Nanobody variants against a Mammaliicoccus DUF3846 protein

The target is a DUF3846 domain-containing protein from Mammaliicoccus.

Target sequence: MAYLFYDENTQDFKKIEREENESNLELFYKHLNSNTVQIVMFKDGITAWVDENSLLTGNYSHVHYITEDGYTSSVVGNIIFTGTKGEDTADLTNEQIEYIKNKLKIDTMSIEEYLDKNKSEYNDGI

Starting nanobody, numbered sequentially along the chain: QVQLVESGGGLVQAGGSLRLSCAASGFTYFPSASAWFRRAPGKEREFVAYIFLALDIIEYTDSVKGRFTISRDHAKNTVSLQMNSLRPEDTAVYYCAKGYSTNPYRADYWGQGTRVTVSA

Predicted structure:
């Protein structure tokens, strides 16, 4: 009966749901504080929604590396996870929630930590 | 490995109809957003229609509203463009585009195009 919201600052999951007469797009824009979204897809019909323009606007404070079966995706900012029924967005099943929490490896670091880790490499590059 | 292949183009008289289809293959996760773009001779590529059903989005450029219908067949991973009441100014190469964004201009994958010619 819910989607999962991953708060970049607390690194905790919270269940969220649409209000009556609220579209999925309205819900996503509100929680992602955005006006353009994109997706990253995972196994079992799991979809992650993120602000598409965060890198351009600075609307983020953390970077996430999400690994599934050895393949890593990177996103920034808050994340909404949803399920799929046909081509429609659906509530997450309990099995999908467990998969997100226990099988997707989410490694989150602050943008400050990211920059510190990468400044030596950049300064040493020719 | 990843391919988008358009079909259904051809020559038709004004007032006629054509149905374009775009078959997708080679994806690990098939893109949820699909669009049609077109390029007329001597012009820039322009947006025609967009569908992203996970968000309940279907959009059209103004000049084709009421005449064109975009649709998806989930089982076949195809997107189609039904074009009715065709006009000479609809003459163009039509491109299928697919991606993961609510912005159709940020499509990650493009087909080679299918030619549509509408004679007076």

Nothing here is measured in the lab: structures and outcomes alike are computed predictions.

1. P31→I replaces a CDR1 proline that has no steady contact with the target in the starting design, our first reference. The mutation is predicted to render the binder more potent at binding, and this variant becomes the reference. I31 lies against target I39, W49, T84, E87 and D88. Nearby, binder Y29 trades its contacts with target F42, K43 and E68 for a hydrogen bond to T47. Isoleucine probably covers a partly hydrophobic patch that proline leaves unused.

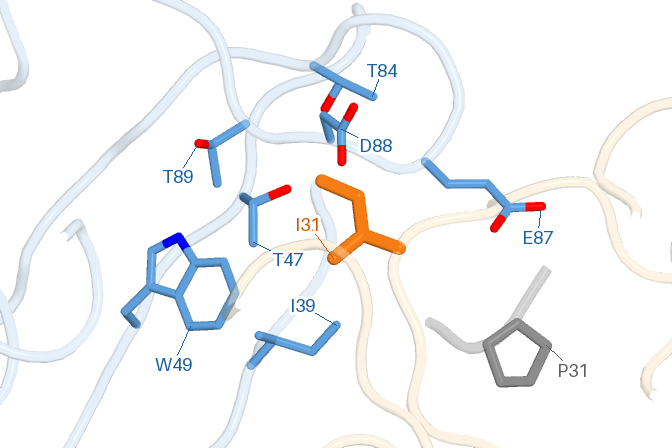
P31→I near target I39, W49, T84 and E87, with the old side chain (gray) overlaid on the new pose, the new side chain orange and target residues blue. Each close-up shows one of several predicted models, with close polar atoms joined by dashes; the discussion ignores those that don't recur across predictions.

2. S101→Y puts an aromatic ring in CDR3, where serine rests against target Q38. The modelled hold on the target is looser, so the reference stays. Y101 touches target E52 as well as Q38, and binder T102 and N103 gain hydrogen bonds to E52. These added contacts do not explain the loss, though the loop may pay a price to accommodate the ring.

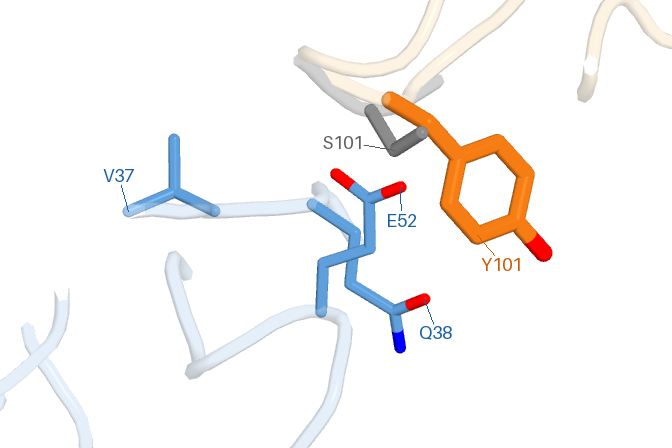
S101→Y beside target V37, Q38 and E52.

3. L55→F enlarges a CDR2 leucine that nestles against target L25 and F28, on a helix, and W49, on a strand. Predicted binding drops far below the reference. The variant cannot be placed reliably on the target, so there are no new contacts to read. Phenylalanine is also hydrophobic, which suggests that the trouble lies in its size or flat shape.

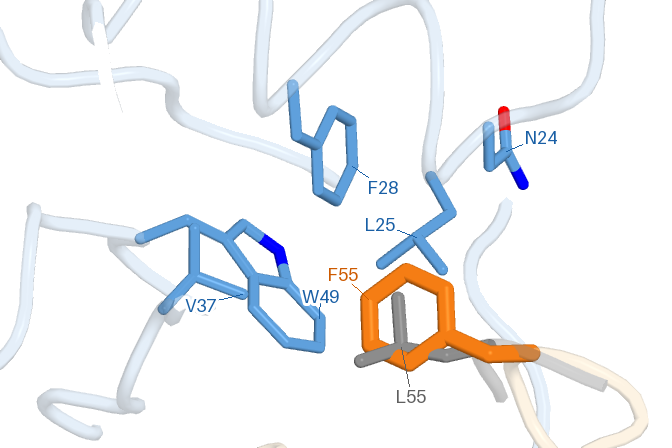
L55→F among target L25, F28, V37 and W49.

4. L55→G removes the side chain that meets target L25, F28 and W49. This is expected to make the binder far less potent, and no dependable bound arrangement emerges. Glycine would leave those nonpolar residues uncovered and give CDR2 more freedom to move. Either effect could contribute.

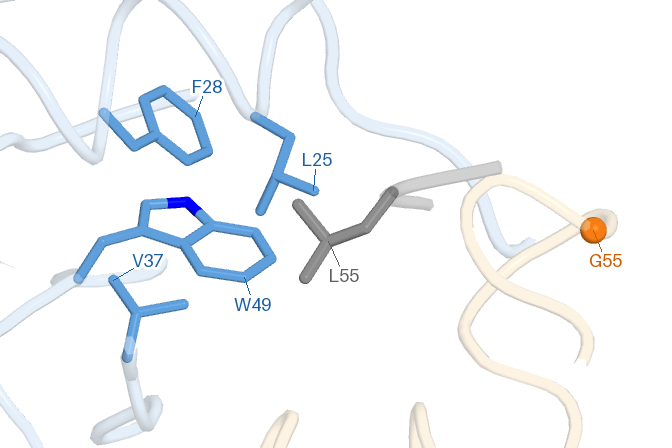
L55→G overlaid on the reference pose, with target L25, F28 and W49.

5. T102→F changes a CDR3 threonine that hydrogen-bonds to the backbone of target V37 through both its main chain and its hydroxyl. The computed grip is far looser, and the binder's position becomes uncertain. Phenylalanine cannot supply the hydroxyl bond, and its ring may be hard to fit where the two backbones approach so closely.

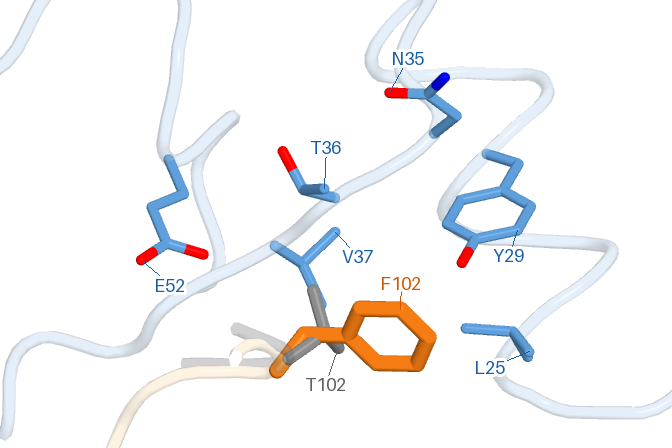
T102→F near target N35, T36, V37 and E52.

6. L55→K offers a flexible, positively charged side chain to target L25, F28 and W49 in place of leucine. In the model, binding moves sharply downward, with no trustworthy placement of the binder. Burying an ammonium group costs hydration, and these three residues offer no opposite charge in return, which is a likely cause.

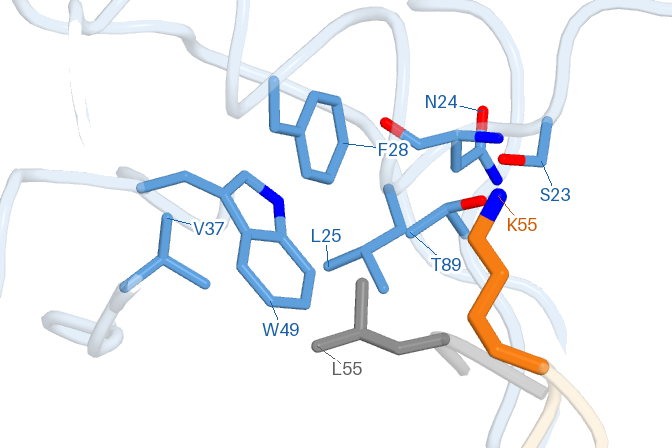
L55→K overlaid on the reference pose, with target N24, L25, F28 and W49.

7. S101→K lengthens the serine that touches target Q38 and adds a positive charge. The binder is predicted to be less potent. K101 lies along target Q38 and E52, but forms no salt bridge with the glutamate. Elsewhere, binder D56 comes close to the like-charged target D88. That repulsion may contribute, and lysine, like tyrosine, may suit the shape of the loop less well than serine.

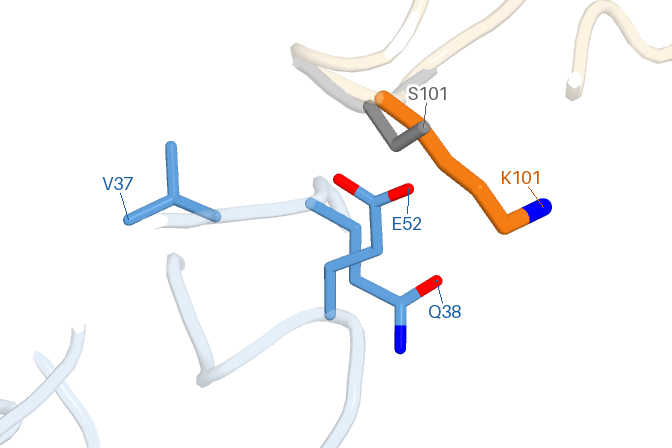
S101→K alongside target V37, Q38 and E52.

8. A54→G takes away the CDR2 methyl group that leans on target W49. The predicted hold loosens, and alanine is kept. G54 makes backbone hydrogen bonds to target E87 and T89, while binder I31 loses touch with E87 and binder D56 approaches target D88. The new bonds apparently fail to repay the lost packing, the added flexibility and the meeting of two negative charges.

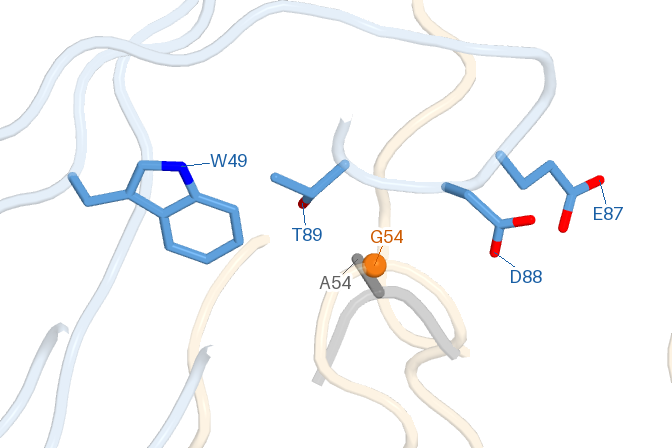
A54→G with target W49, E87, D88 and T89.

9. I31→K replaces the isoleucine lying against target I39, W49, T84, E87 and D88. Relative to the reference, computed binding falls steeply, and the complex is too uncertain to interpret. Although two acidic target residues are close by, the position seems to depend more on nonpolar contact with I39 and W49, where a charge would be costly.

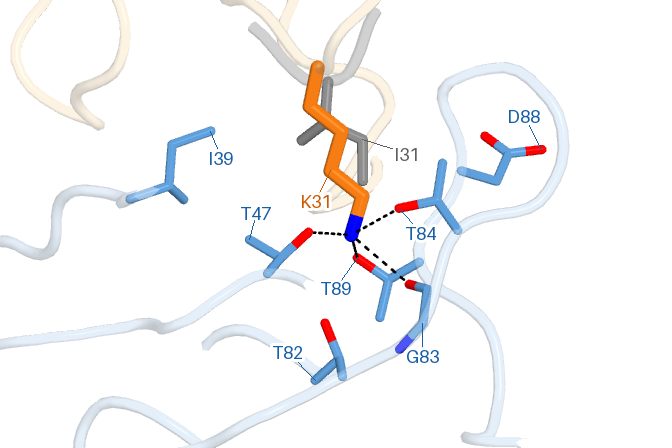
I31→K near target I39, T47, T84 and D88.

10. L53→P puts proline into CDR2, where leucine only grazes target E87 and D88. The prediction makes the binder far more potent, and this variant, carrying I31 and P53, becomes the reference. P53 settles against target E87, with no other contacts gained or lost. One modest contact hardly explains so large a gain. Proline restricts the backbone, so it may hold CDR2 in a shape that presents its neighbours well.

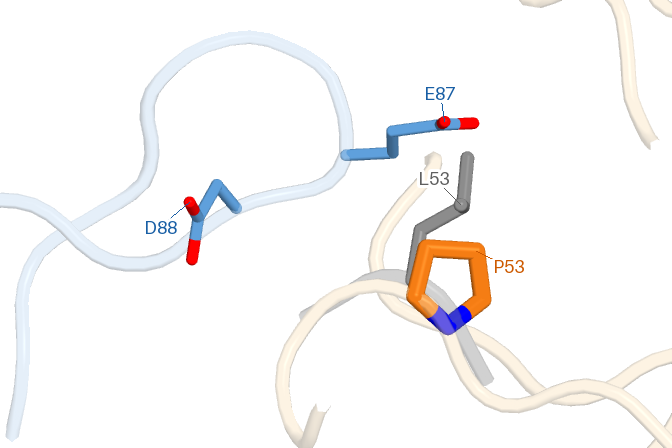
L53→P next to target E87 and D88.

11. S101→A strips the hydroxyl from the serine beside target Q38. The modelled hold is much looser than that of the new reference. A101 touches target Q38 and E52. Binder N103 loses its side-chain hydrogen bond to E52, which instead bonds to the N103 backbone and to binder T102. The size of the loss is not obvious from these contacts. All three replacements for serine alter the bonding around target E52, so its small polar side chain may help set the local geometry.

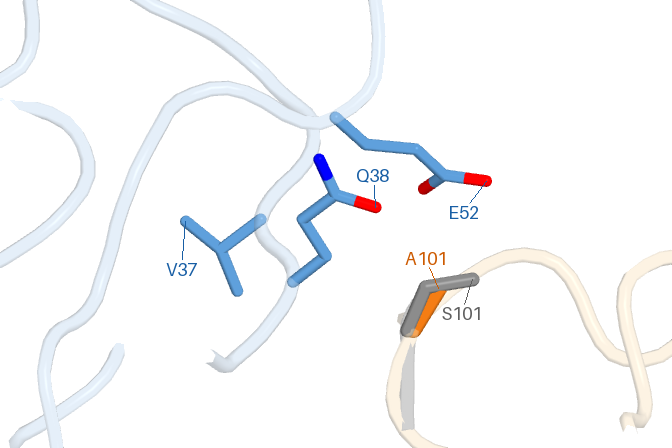
S101→A with target V37, Q38 and E52.

12. T102→V exchanges a hydroxyl for a methyl on the threonine that rests on target V37 and hydrogen-bonds to its backbone. Predicted binding moves far downward. V102 keeps the main-chain bond and now touches target T36, but the hydroxyl bond is gone, as is the bond from binder N103 to target E52. Because valine is almost the same shape as threonine, this points to the hydroxyl as the important feature.

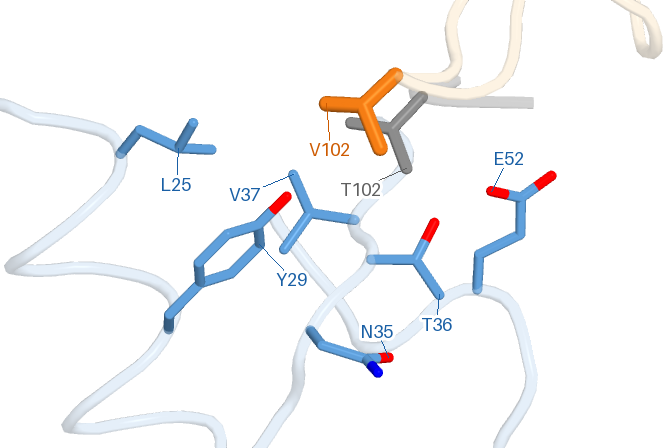
T102→V beside target T36, V37 and E52.

13. T102→F is now made with P53 present, replacing the threonine that both touches and hydrogen-bonds to target V37. It is computed to leave the binder far less potent, without a reliable bound position. Proline in CDR2 evidently does not offset this change in CDR3. The missing hydroxyl, common to phenylalanine and valine, remains the simplest explanation.

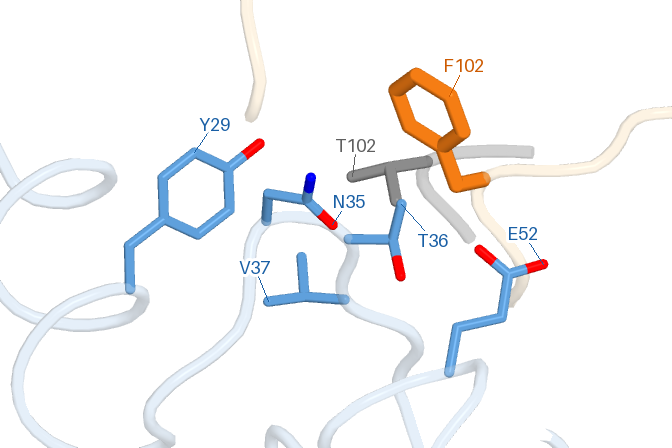
T102→F in the P53 background, near target N35, T36 and V37.

14. F52→L substitutes a smaller aliphatic side chain for the CDR2 ring that lies against target W49. The expected grip is far looser. L52 merely brushes target I39. Binder A54 picks up target W49 and T89 but loses its hydrogen bond to N24, and binder L55 comes off target L25. The phenyl ring probably both covers the tryptophan and positions the rest of the loop.

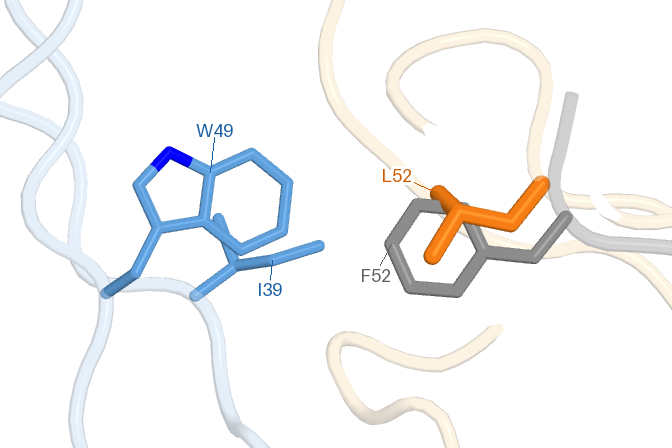
F52→L with target I39 and W49.

15. L55→Y brings a phenol ring to the site where leucine contacts target L25, F28 and W49. Per the model, binding sinks far below the reference, and the binder has no well-defined placement. Taken with phenylalanine, glycine and lysine, this suggests a site that selects for size and shape as well as nonpolar character.

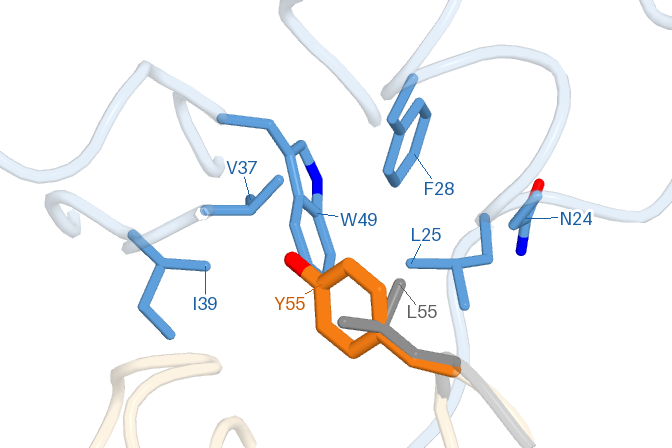
L55→Y overlaid on the reference pose, with target L25, F28, I39 and W49.

16. Y100→S shrinks a CDR3 tyrosine that covers target I39 and M41 and shares a main-chain hydrogen bond with I39. The mutation is predicted to render the binder much less potent, and no credible complex results. Serine could in principle make the same backbone bond, so the likely loss is the ring's broad contact with the two hydrophobic side chains.

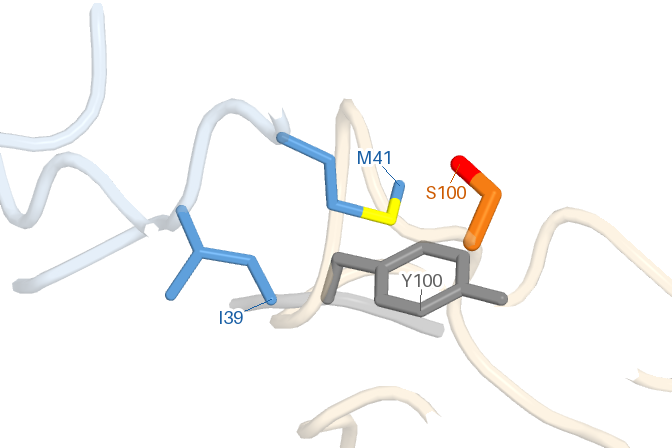
Y100→S overlaid on the reference pose, with target I39 and M41.

17. Y100→F removes only the hydroxyl from the ring over target I39 and M41. The computed hold is looser, though the loss is smaller than with serine. F100 retains both the packing and the backbone bond with target I39 but no longer reaches M41. In CDR1, binder Y29 loses its bond to target T47, and F30 and I31 part from target E87. The ring seems to do much of the work, with the hydroxyl perhaps adjusting how it sits.

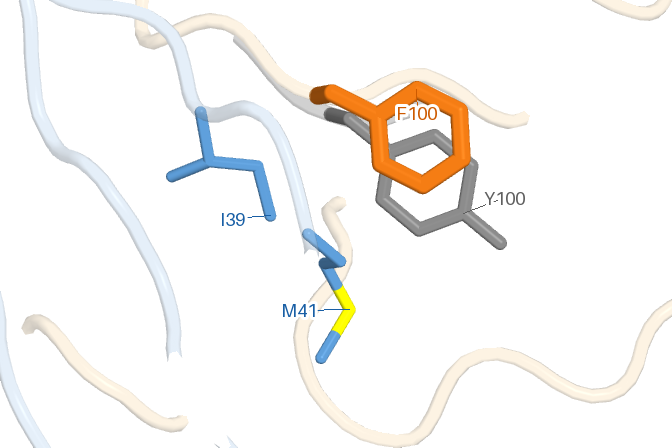
Y100→F beside target I39 and M41.

18. F30→A cuts back a CDR1 phenylalanine that rests on target E87. Modelled binding moves downward, and the reference stands. A30 only skims target M41, T84, G86 and E87. Binder I31 and P53 also lose contact with E87, and binder A54 loses its bond to target N24 while gaining contact with W49. The ring may help seat both CDR1 and CDR2 against the target loop that carries E87.

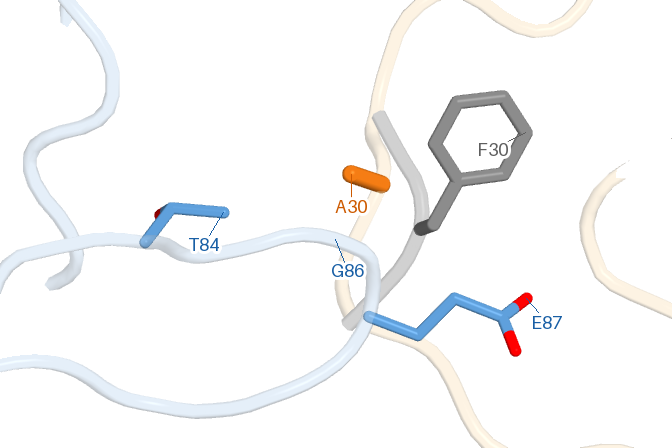
F30→A near target T84, G86 and E87.

The best design overall comes from trial 10 and carries P31→I and L53→P. It is predicted to bind far better than the starting nanobody, and its interface is modelled with confidence.

Final sequence: QVQLVESGGGLVQAGGSLRLSCAASGFTYFISASAWFRRAPGKEREFVAYIFPALDIIEYTDSVKGRFTISRDHAKNTVSLQMNSLRPEDTAVYYCAKGYSTNPYRADYWGQGTRVTVSA

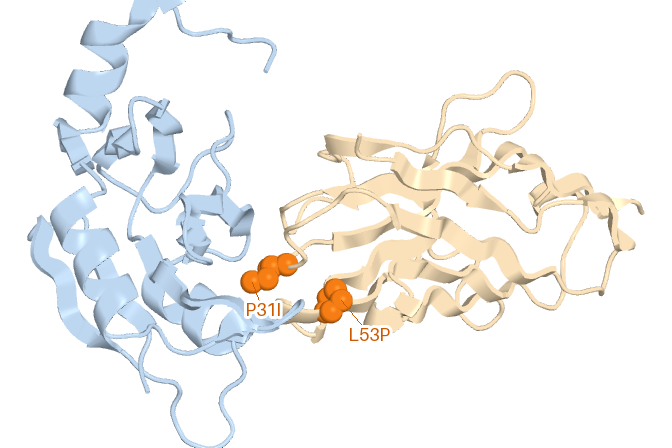
The whole final complex, with the target pale blue, the binder pale orange and the side chains from P31→I and L53→P as orange spheres.

The predictions favor a binder that covers the target's hydrophobic surface at L25, F28, I39, M41 and W49 with closely fitted side chains. On the binder, that means isoleucine at 31, phenylalanine at 52, leucine at 55 and an aromatic ring at 100, preferably tyrosine. Beside the target's E87 loop, they favor phenylalanine at binder position 30 and a rigid proline at 53, followed by alanine rather than glycine at 54.

Along the target strand from V37 to I39, the preference is for precise hydrogen bonding. Binder Y100 and T102 pair with the target backbone, position 102 appears to need threonine's hydroxyl, and 101 does best as a small, polar serine. The final model also has salt bridges from binder R72 to target E87 and from binder R106 to target E52, although no trial tests their worth.

The predictions argue against lysine at binder positions 31, 55 and 101, against aromatic rings at 55, 101 and 102, and against trimming the side chains at 30, 52, 55 and 100. Added contacts alone are a poor guide, since several variants gain hydrogen bonds and are still predicted to bind less well.